Shaping a nanobody against a YceI family protein

The target is a YceI family protein from Sphingomonas, possibly a single domain of it.

Target sequence: MRFFALAALLALAPAAAQAPMHLPTTPPGKPDPAAVTAGTYAIEPGHTQVMFALDHLGFSIFRGFLSNASGTLKLDPRNLGATKLEVTIPIDSIYTSSRELNDELIGPKFFDVQHWPNATFASTSVLLGPDGKVLLNGNLTLHGQTHPVQMTVKLHGAGKSLMGKGQSIGFDARTAINRSEYGIGGGVPLVSDQVQITIAAAFEQQ

Starting nanobody: QVQLVETGGGLVQPGGSLRLSCTASGFTFDIELMTWYRQAPGKQRELVAVISSSTGRTNYTDSVRGRFTISRDNTKNMVYLQMNSLKPEDTAVYYCNVADYPSWGQGTQVTVSS

Co-folded model of the target and the binder:
């Protein structure tokens, strides 16, 4: 049995083993802004995570995720003012610890994905902050309502992509909204109006 | 509920000084950056200064660099903007804000006029 399992592992590797690829001995992503290459990047949906958090009754923080984000980033570290970011997130990607809540959230009482299937974000300005942080402004459209938001963004890492040509870049970002401003304020104030949004954003150079 | 209360505005002659204060409370989540914005009549709100809550490091828009100083009292959740060498162009309503939060106070009017 273990001999066949080992042979199966070898059989799964032969096509990849024919390519002359060296895996790095340390993670290729470096947190150094000097490692960032100017270019056009696409969101990598498999490693881009959008977490939301709100206070439930003052007893606990409730968290959920949105996934399958798509979009583009035009980035020049020598000219941050020229940054352009556009993001689309399908709301039916929502996931929480409760299947019943997931179904309710996409329904007409909350996000109403039949009418408003996507959240979108379009950047308007970028300002350099302290400690390697960037203030990213843009317009968030959610549940048919558009409001300006500001994100704090920090480079997580940049380096050579292992899966393509060019660079992979990751960012940590956060923002908050008042969900009542988007018409999804059910349960306020017992479930908080403030929603913290924490993002691990992955990008691949095109 | 987030509450932001700005004080310290007023009428001042060119070359004068003012110190703005901001009390910030009611946050559900941690604060990283605190900011001052200003809005002149007919213009969009613009960033003036930013301070890191954890390191105390700062940055400024170019038009105020060297004249304005943002600072924070770590014990009181207060942020200050010391404004020196004031110019008529600095006339605006000044707002404090916690970066990445959507809440705004009423602001405080600063008028620089001879």
């Amino acid at each position: 049995m273990r001999f066949f399992a080992l042979a199966a592992l070898l059989a799964l590797a032969p096509a990849a083993a024919q390519a002359p690829m060296h895996l790095p001995t340390t993670p290729p992503g470096k947190p150094d802004p000097a490692a960032v290459t100017a270019g056009t990047y696409a969101i990598e949906p498999g490693h881009t995570q959008v977490m939301f958090a709100l206070d439930h009754l003052g007893f606990s923080i409730f968290r959920g995720f949105l996934s399958n984000a798509s979009g583009t980033l035009k980035l020049d570290p020598r000219n941050l003012g020229a940054t352009k970011l556009e993001v689309t997130i399908p709301i039916d990607s929502i996931y929480t610890s409760s299947r019943e809540l997931n179904d309710e959230l996409i329904g007409p009482k909350f996000f109403d994905v039949q009418h408003w299937p996507n959240a979108t974000f379009a950047s308007t300005s970028v300002l350099l902050g302290p400690d390697g942080k960037v203030l990213l402004n843009g317009n968030l459209t959610l549940h048919g309502q558009t409001h300006p938001v500001q994100m704090t963004v920090k480079l997580h890492g940049a380096g050579k992509s292992l899966m393509g040509k060019g660079q992979s870049i990751g960012f940590d970002a956060r923002t908050a909204i008042n969900r009542s401003e988007y018409g999804i304020g059910g349960g306020v104030p017992l479930v908080s109006d403030q929603v913290q949004i924490t993002i691990a954003a992955a990008f691949e150079q095109q | 509920q987030v509450q932001l209360v700005e004080t310290g505005g007023g009428l001042v002659q060119p070359g004068g000084s003012l110190r703005l204060s901001c009390t910030a409370s009611g946050f559900t989540f941690d604060i990283e950056l605190m900011t001052w914005y200003r809005q002149a009549p007919g213009k969009q709100r613009e960033l003036v200064a930013v301070i890191s809550s954890s390191t105390g490091r700062t940055n400024y828009t170019d038009s105020v660099r060297g004249r304005f100083t943002i600072s924070r009292d770590n014990t009181k959740n207060m942020v200050y903007l010391q404004m020196n060498s004031l110019k008529p162009e600095d006339t605006a309503v000044y707002y404090c804000n916690v970066a990445d939060y959507p809440s705004w106070g009423q602001g405080t009017q600063v008028t620089v006029s001879s």

The site lies mostly on strands, across target residues 124 to 152, 174 to 178 and 194, and includes a loop residue, Asp131. Numbering runs sequentially along each chain, without an antibody scheme. Every structure and binding change here is computed, not measured. Swaps are always in the nanobody, and each step builds on the running best.

Nanobody Thr55, in CDR2, hydrogen-bonds to and rests against target Asp131. Would p.Thr55Val be expected to raise or lower binding? Lower it, most likely. No reliable pose emerges. Valine has threonine's shape without its hydroxyl, so the missing hydrogen bond probably matters.

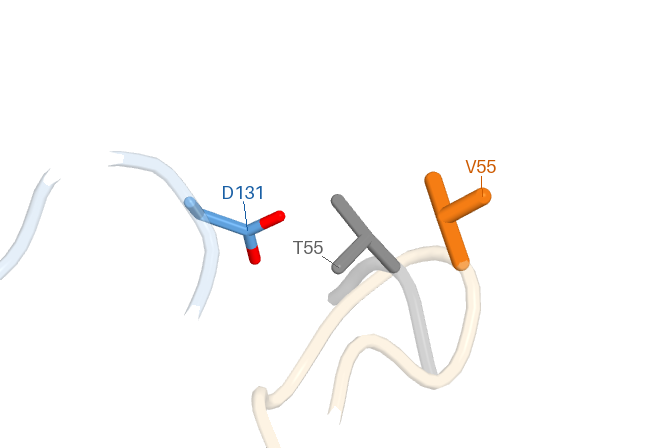
The p.Thr55Val swap near target Asp131, overlaid on the earlier pose, with the old side chain gray, the new one orange and target residues blue. Throughout, dashed lines are the polar contacts of just the one model drawn; the text counts only contacts that most of the models share.

In CDR1, Thr28 hydrogen-bonds through its backbone to target Gln194. Would p.Thr28Met be a step backward? No, the prediction is more like standing still. Methionine finds no lasting partner, while small gains and losses elsewhere may cancel. The starting design stays.

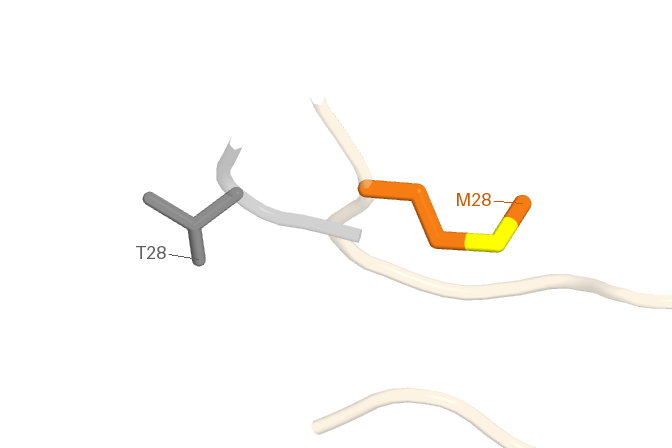
The p.Thr28Met swap, with the old binder overlaid on the new pose and no target residue near enough to draw.

CDR1's Leu33 lies against target Pro130 and Lys133. CDR3's Asp100 salt-bridges target Arg174, hydrogen-bonds to Thr152 and Ala176, and touches Met151 and Thr175. What verdict describes the predicted effect of p.Leu33Lys+p.Asp100Asn? Decline. The model cannot settle on a pose. Placing lysine beside the target's lysine or removing the salt bridge could each be responsible.

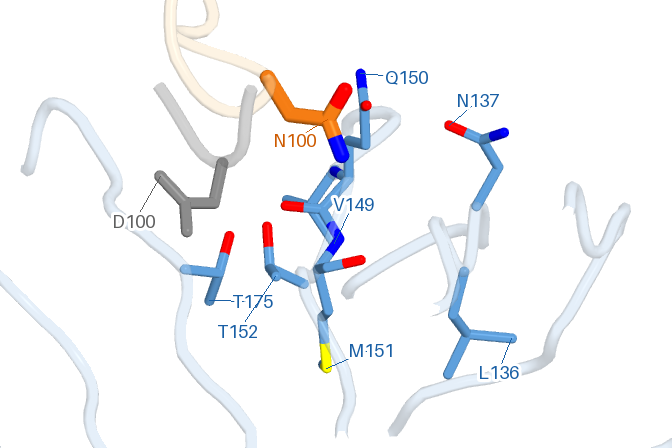
The p.Asp100Asn swap, overlaid on the earlier pose, near target Gln150, Met151, Thr152 and Thr175.

Take that same Asp100, with its salt bridge and hydrogen bonds. Should we expect p.Asp100Pro to boost binding? Yes, a large boost is predicted, and this becomes the running best. Proline gives up those bonds and simply nestles against target Arg174 and Thr175, while nanobody Thr28 gains contact with Gln194. Its ring may hold CDR3 in a shape that suits the strand.

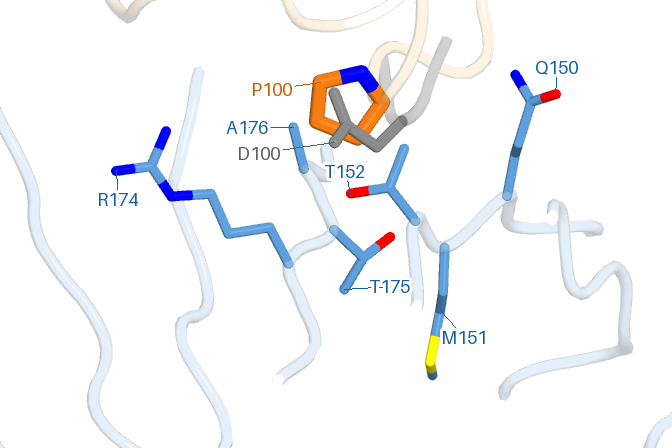
The p.Asp100Pro swap beside target Thr152, Arg174, Thr175 and Ala176.

CDR2's Val50 sits on target Pro130, and CDR3's Ala99 grazes Leu135, Gln150 and Thr152. Would p.Val50Phe+p.Ala99His raise or lower predicted binding? Lower it. Phenylalanine covers target Gly129 and Pro130, and histidine meets Leu135 and hydrogen-bonds to Gln150, but nanobody Pro100 leaves Arg174. The added bulk may displace neighboring contacts.

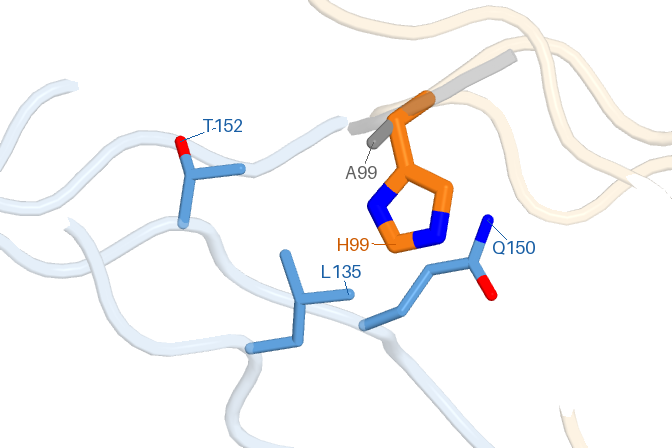
The p.Ala99His swap beside target Leu135, Gln150 and Thr152.

Pro100 now rests on target Arg174 and Thr175. Would p.Pro100Gln be a step backward? Yes, modelled binding worsens. Glutamine keeps Thr175 and restores the backbone hydrogen bond to Ala176, but loses Arg174. This supports the idea that proline's shape is worth more here than hydrogen bonding.

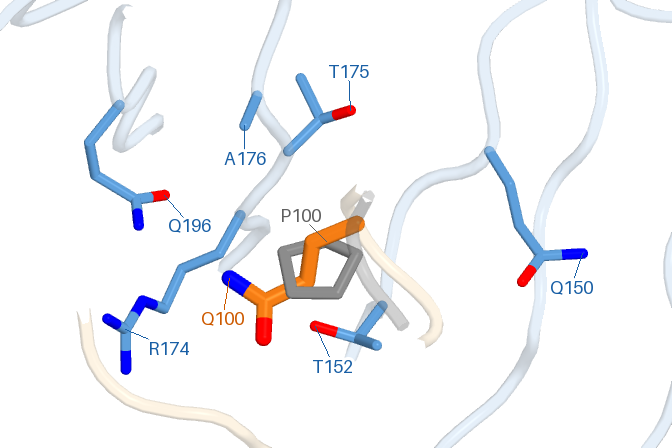
The p.Pro100Gln swap beside target Arg174, Thr175 and Ala176.

Next along CDR3, Tyr101 leans on target Ala176 and Gln194, and its backbone hydrogen-bonds to Gln150. What is predicted for p.Tyr101Lys? Decline. Lysine lies along Ala176 and Ile177 without the Gln150 bond, and nanobody Phe29 loses contacts too. A long, positively charged side chain may fit poorly here.

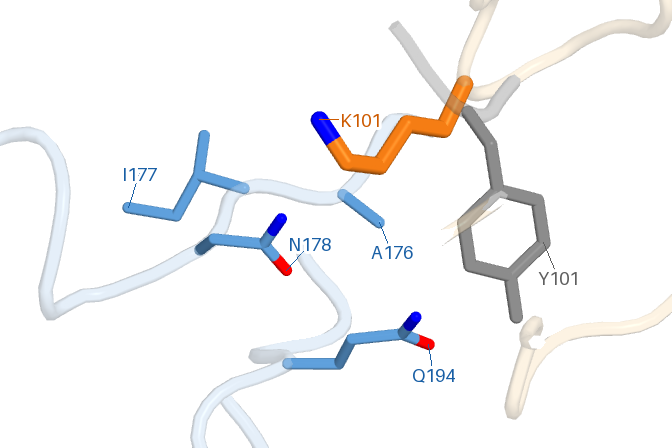
The p.Tyr101Lys swap beside target Ala176, Ile177, Asn178 and Gln194.

CDR1's Glu32 salt-bridges target Lys133 and Arg174 and hydrogen-bonds to Thr152, while CDR2's Arg57 pairs with Asp131. Should we expect a boost from p.Glu32Tyr+p.Arg57Phe? No, expect a decline. Tyrosine holds nothing steadily, phenylalanine settles on target Gly129 and Pro130, and the pose shifts, breaking CDR1's bonds to Gln194. Lost charge pairing is a plausible cause, though the swaps cannot be separated.

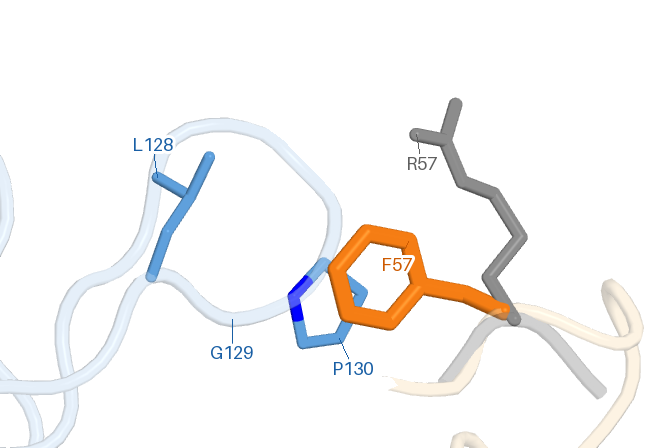
The p.Arg57Phe swap near target Leu128, Gly129 and Pro130, with the old binder overlaid on the new pose.

CDR1's Phe27 only brushes target Gln194, and CDR2's Ser52 hydrogen-bonds to Asp131. Which way would p.Phe27Leu+p.Ser52Tyr move binding? Sharply down, the prediction says, with no dependable pose. Tyrosine may be too large for serine's place beside the target loop, or Phe27 may be needed to support CDR1.

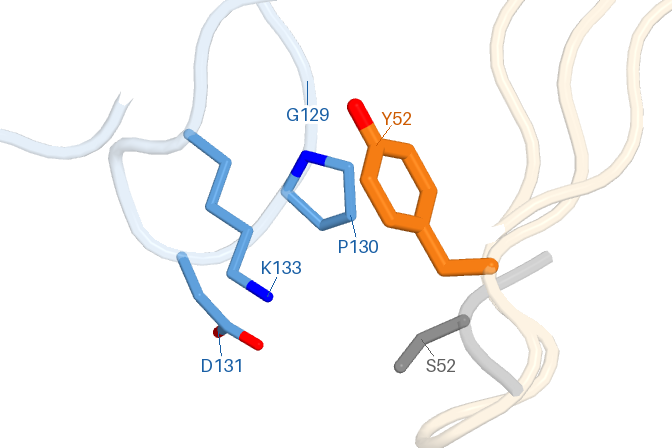
The p.Ser52Tyr swap beside target Gly129, Pro130, Asp131 and Lys133.

Thr35, in CDR1, just reaches target Leu135. Would p.Thr35Phe set the binder back? Yes, predicted binding weakens. The ring does pack against Leu135, but nanobody Pro100 again loses Arg174, even as its backbone bonds to Ala176. Filling this space may nudge CDR3 out of position.

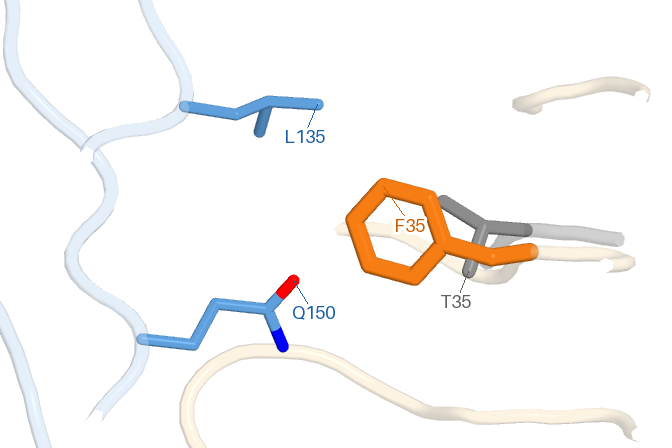
The p.Thr35Phe swap beside target Leu135 and Gln150.

CDR3's Val98 has no regular target partner, while Tyr101 still contacts target Gln150, Ala176 and Gln194. What verdict fits the prediction for p.Val98His+p.Tyr101Asn? Improvement. Both swaps join the running best. Each new residue skims Gln150, and asparagine also skims Gln194. Framework Tyr37 gains a hydrogen bond to target Asn137, while CDR1 loses bonds to Gln194. The nanobody may sit more comfortably, but the contacts don't reveal which swap helps.

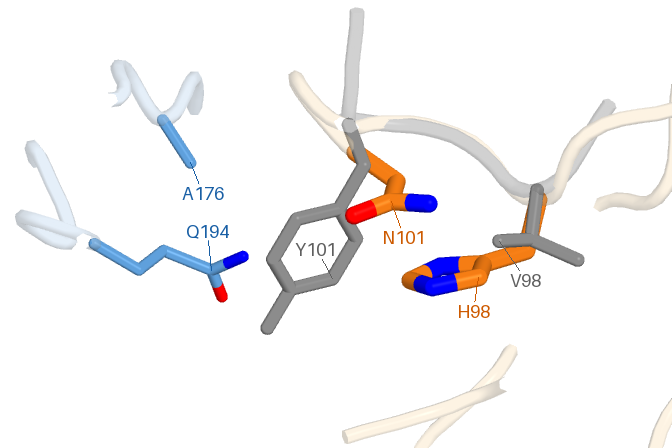
The p.Val98His+p.Tyr101Asn swaps, with target Ala176 and Gln194.

Leu33 now touches target Pro130, Lys133 and Leu135, and Arg57 only grazes Pro130 and Asp131. Should we expect p.Leu33Phe+p.Arg57Ala to strengthen binding? No, a decline is predicted. Phenylalanine keeps leucine's partners and adds target Thr152, and alanine rests on Pro130. These contacts don't explain the loss.

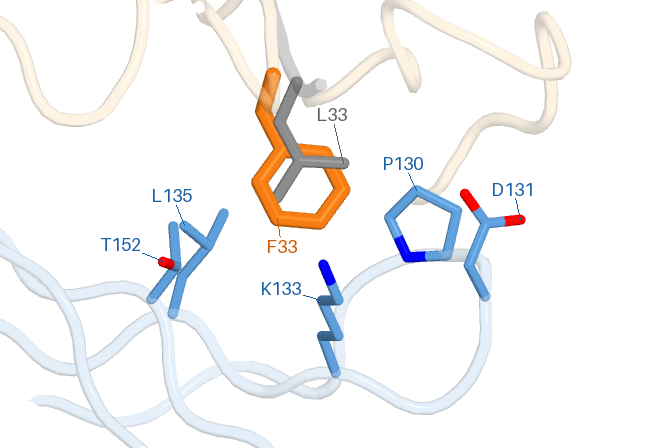
The p.Leu33Phe swap among target Pro130, Lys133, Leu135 and Thr152.

Arg57 keeps its light touch on the target, and CDR3's Ser103 hydrogen-bonds to target Asn178. Would p.Arg57Tyr+p.Ser103His be expected to raise or lower binding? Lower it, by a wide margin. Tyrosine covers target Leu128 to Pro130 and bonds to the Leu128 backbone, but histidine hardly reaches Asn178 or Gln194. Nanobody Glu32 also loses its salt bridge to Lys133. The new packing apparently cannot repay those lost bonds.

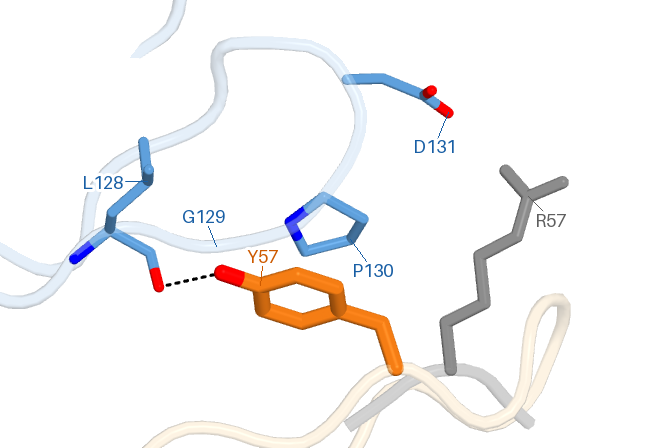
The p.Arg57Tyr swap beside target Leu128, Gly129, Pro130 and Asp131.

Thr55 hydrogen-bonds to target Asp131, as Ser103 does to Asn178. Would p.Thr55Tyr+p.Ser103Asp be a step backward? Yes, computed binding worsens greatly. Aspartate bonds to both Asn178 and Gln194, but tyrosine finds no stable contact, and nanobody Ser52 also lets go of Asp131. Losing that grip is the likely cost, echoing the valine result, though aspartate may contribute.

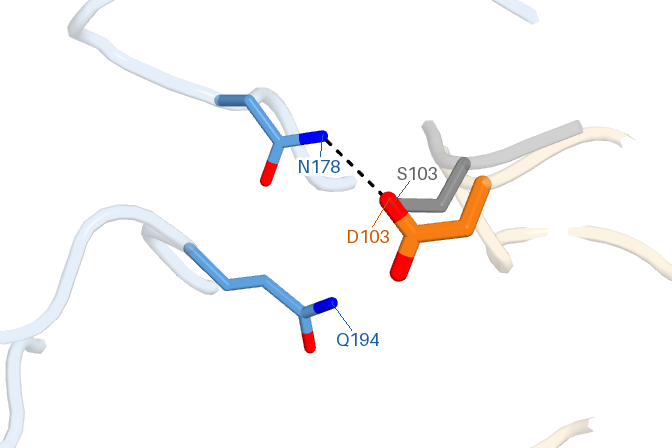
The p.Ser103Asp swap beside target Asn178 and Gln194.

CDR2's Ser54 is at the fringe of target Asp131, and Ala99 lightly touches Leu135, Gln150 and Thr152. What is the predicted effect of p.Ser54Lys+p.Ala99Pro? Improvement, and both swaps enter the running best. Lysine has no steady partner, whereas proline packs against all of alanine's neighbors, and framework Trp104 meets target Gln150. A compact ring may suit this space better than histidine, though neither swap is tested alone.

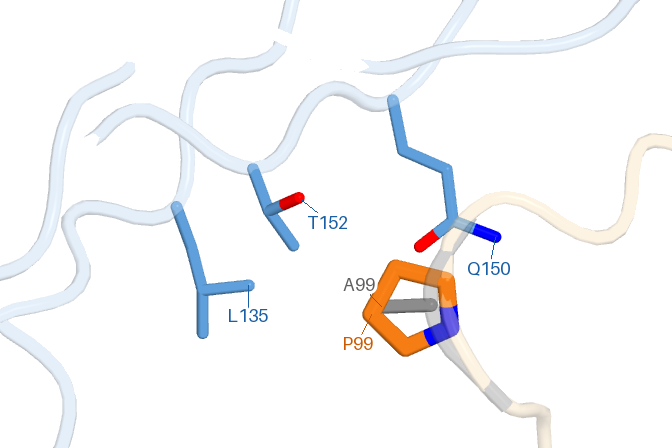
The p.Ala99Pro swap beside target Leu135, Gln150 and Thr152.

Glu32 salt-bridges target Lys133, and Leu33 lies against Pro130 and Lys133. Should we expect a boost from p.Glu32Tyr+p.Leu33Met? No, expect a steep decline. Tyrosine again holds nothing, methionine trades Pro130 for Leu135, and nanobody Ser52 loses its bond to Asp131. The missing salt bridge is a suspect, but methionine may share the blame.

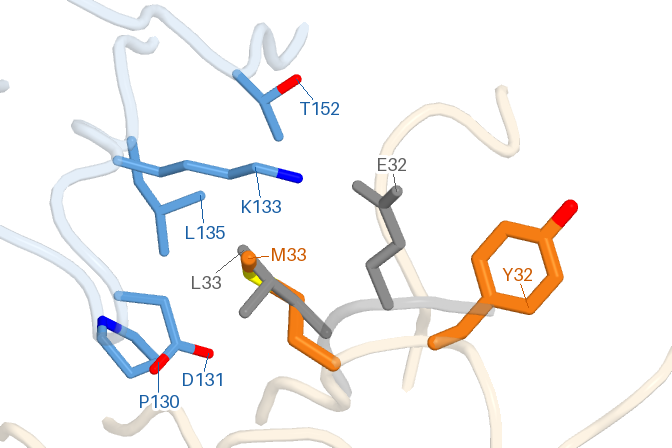
The p.Glu32Tyr+p.Leu33Met swaps near target Pro130, Asp131, Lys133, Leu135 and Thr152.

The best design overall carries p.Ser54Lys+p.Val98His+p.Ala99Pro+p.Asp100Pro+p.Tyr101Asn. It is predicted to bind far better than the start, with a confidently modelled interface.

Final nanobody: QVQLVETGGGLVQPGGSLRLSCTASGFTFDIELMTWYRQAPGKQRELVAVISSKTGRTNYTDSVRGRFTISRDNTKNMVYLQMNSLKPEDTAVYYCNHPPNPSWGQGTQVTVSS

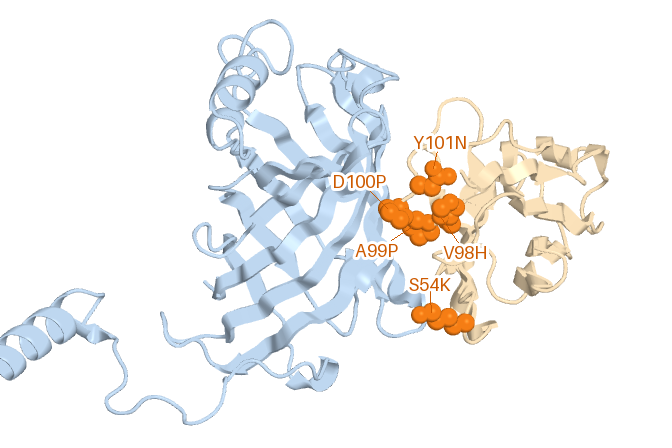
The whole final complex, with the target pale blue, the nanobody pale orange and side chains that differ from the start as orange spheres.

So what does this target want? The predictions favor a compact, stiff CDR3. The clearest case is proline at nanobody position 100, against target Arg174 and Thr175. Pro99, against Leu135, Gln150 and Thr152, and the small, neutral Asn101 also fit, though each arrives with a companion swap. Pro102 packs along target Ala176 to Asn178, and Ser103 bonds to Asn178.

Around the target loop, the predictions favor small hydroxyl side chains at nanobody positions 52 and 55 for Asp131, an acid at 32 for Lys133, and modest aliphatic residues at 33 and 50 for Pro130. The framework contributes too: Tyr37 bonds to target Asn137 and Gln150, Gln44 bonds to Asn139, and Leu47 covers Leu127 and Leu135.

They disfavor removing the Thr55 hydroxyl, placing lysine at 101, and adding bulk merely to gain contacts. Every variant introducing phenylalanine or tyrosine is predicted to bind worse, although most carry another swap as well.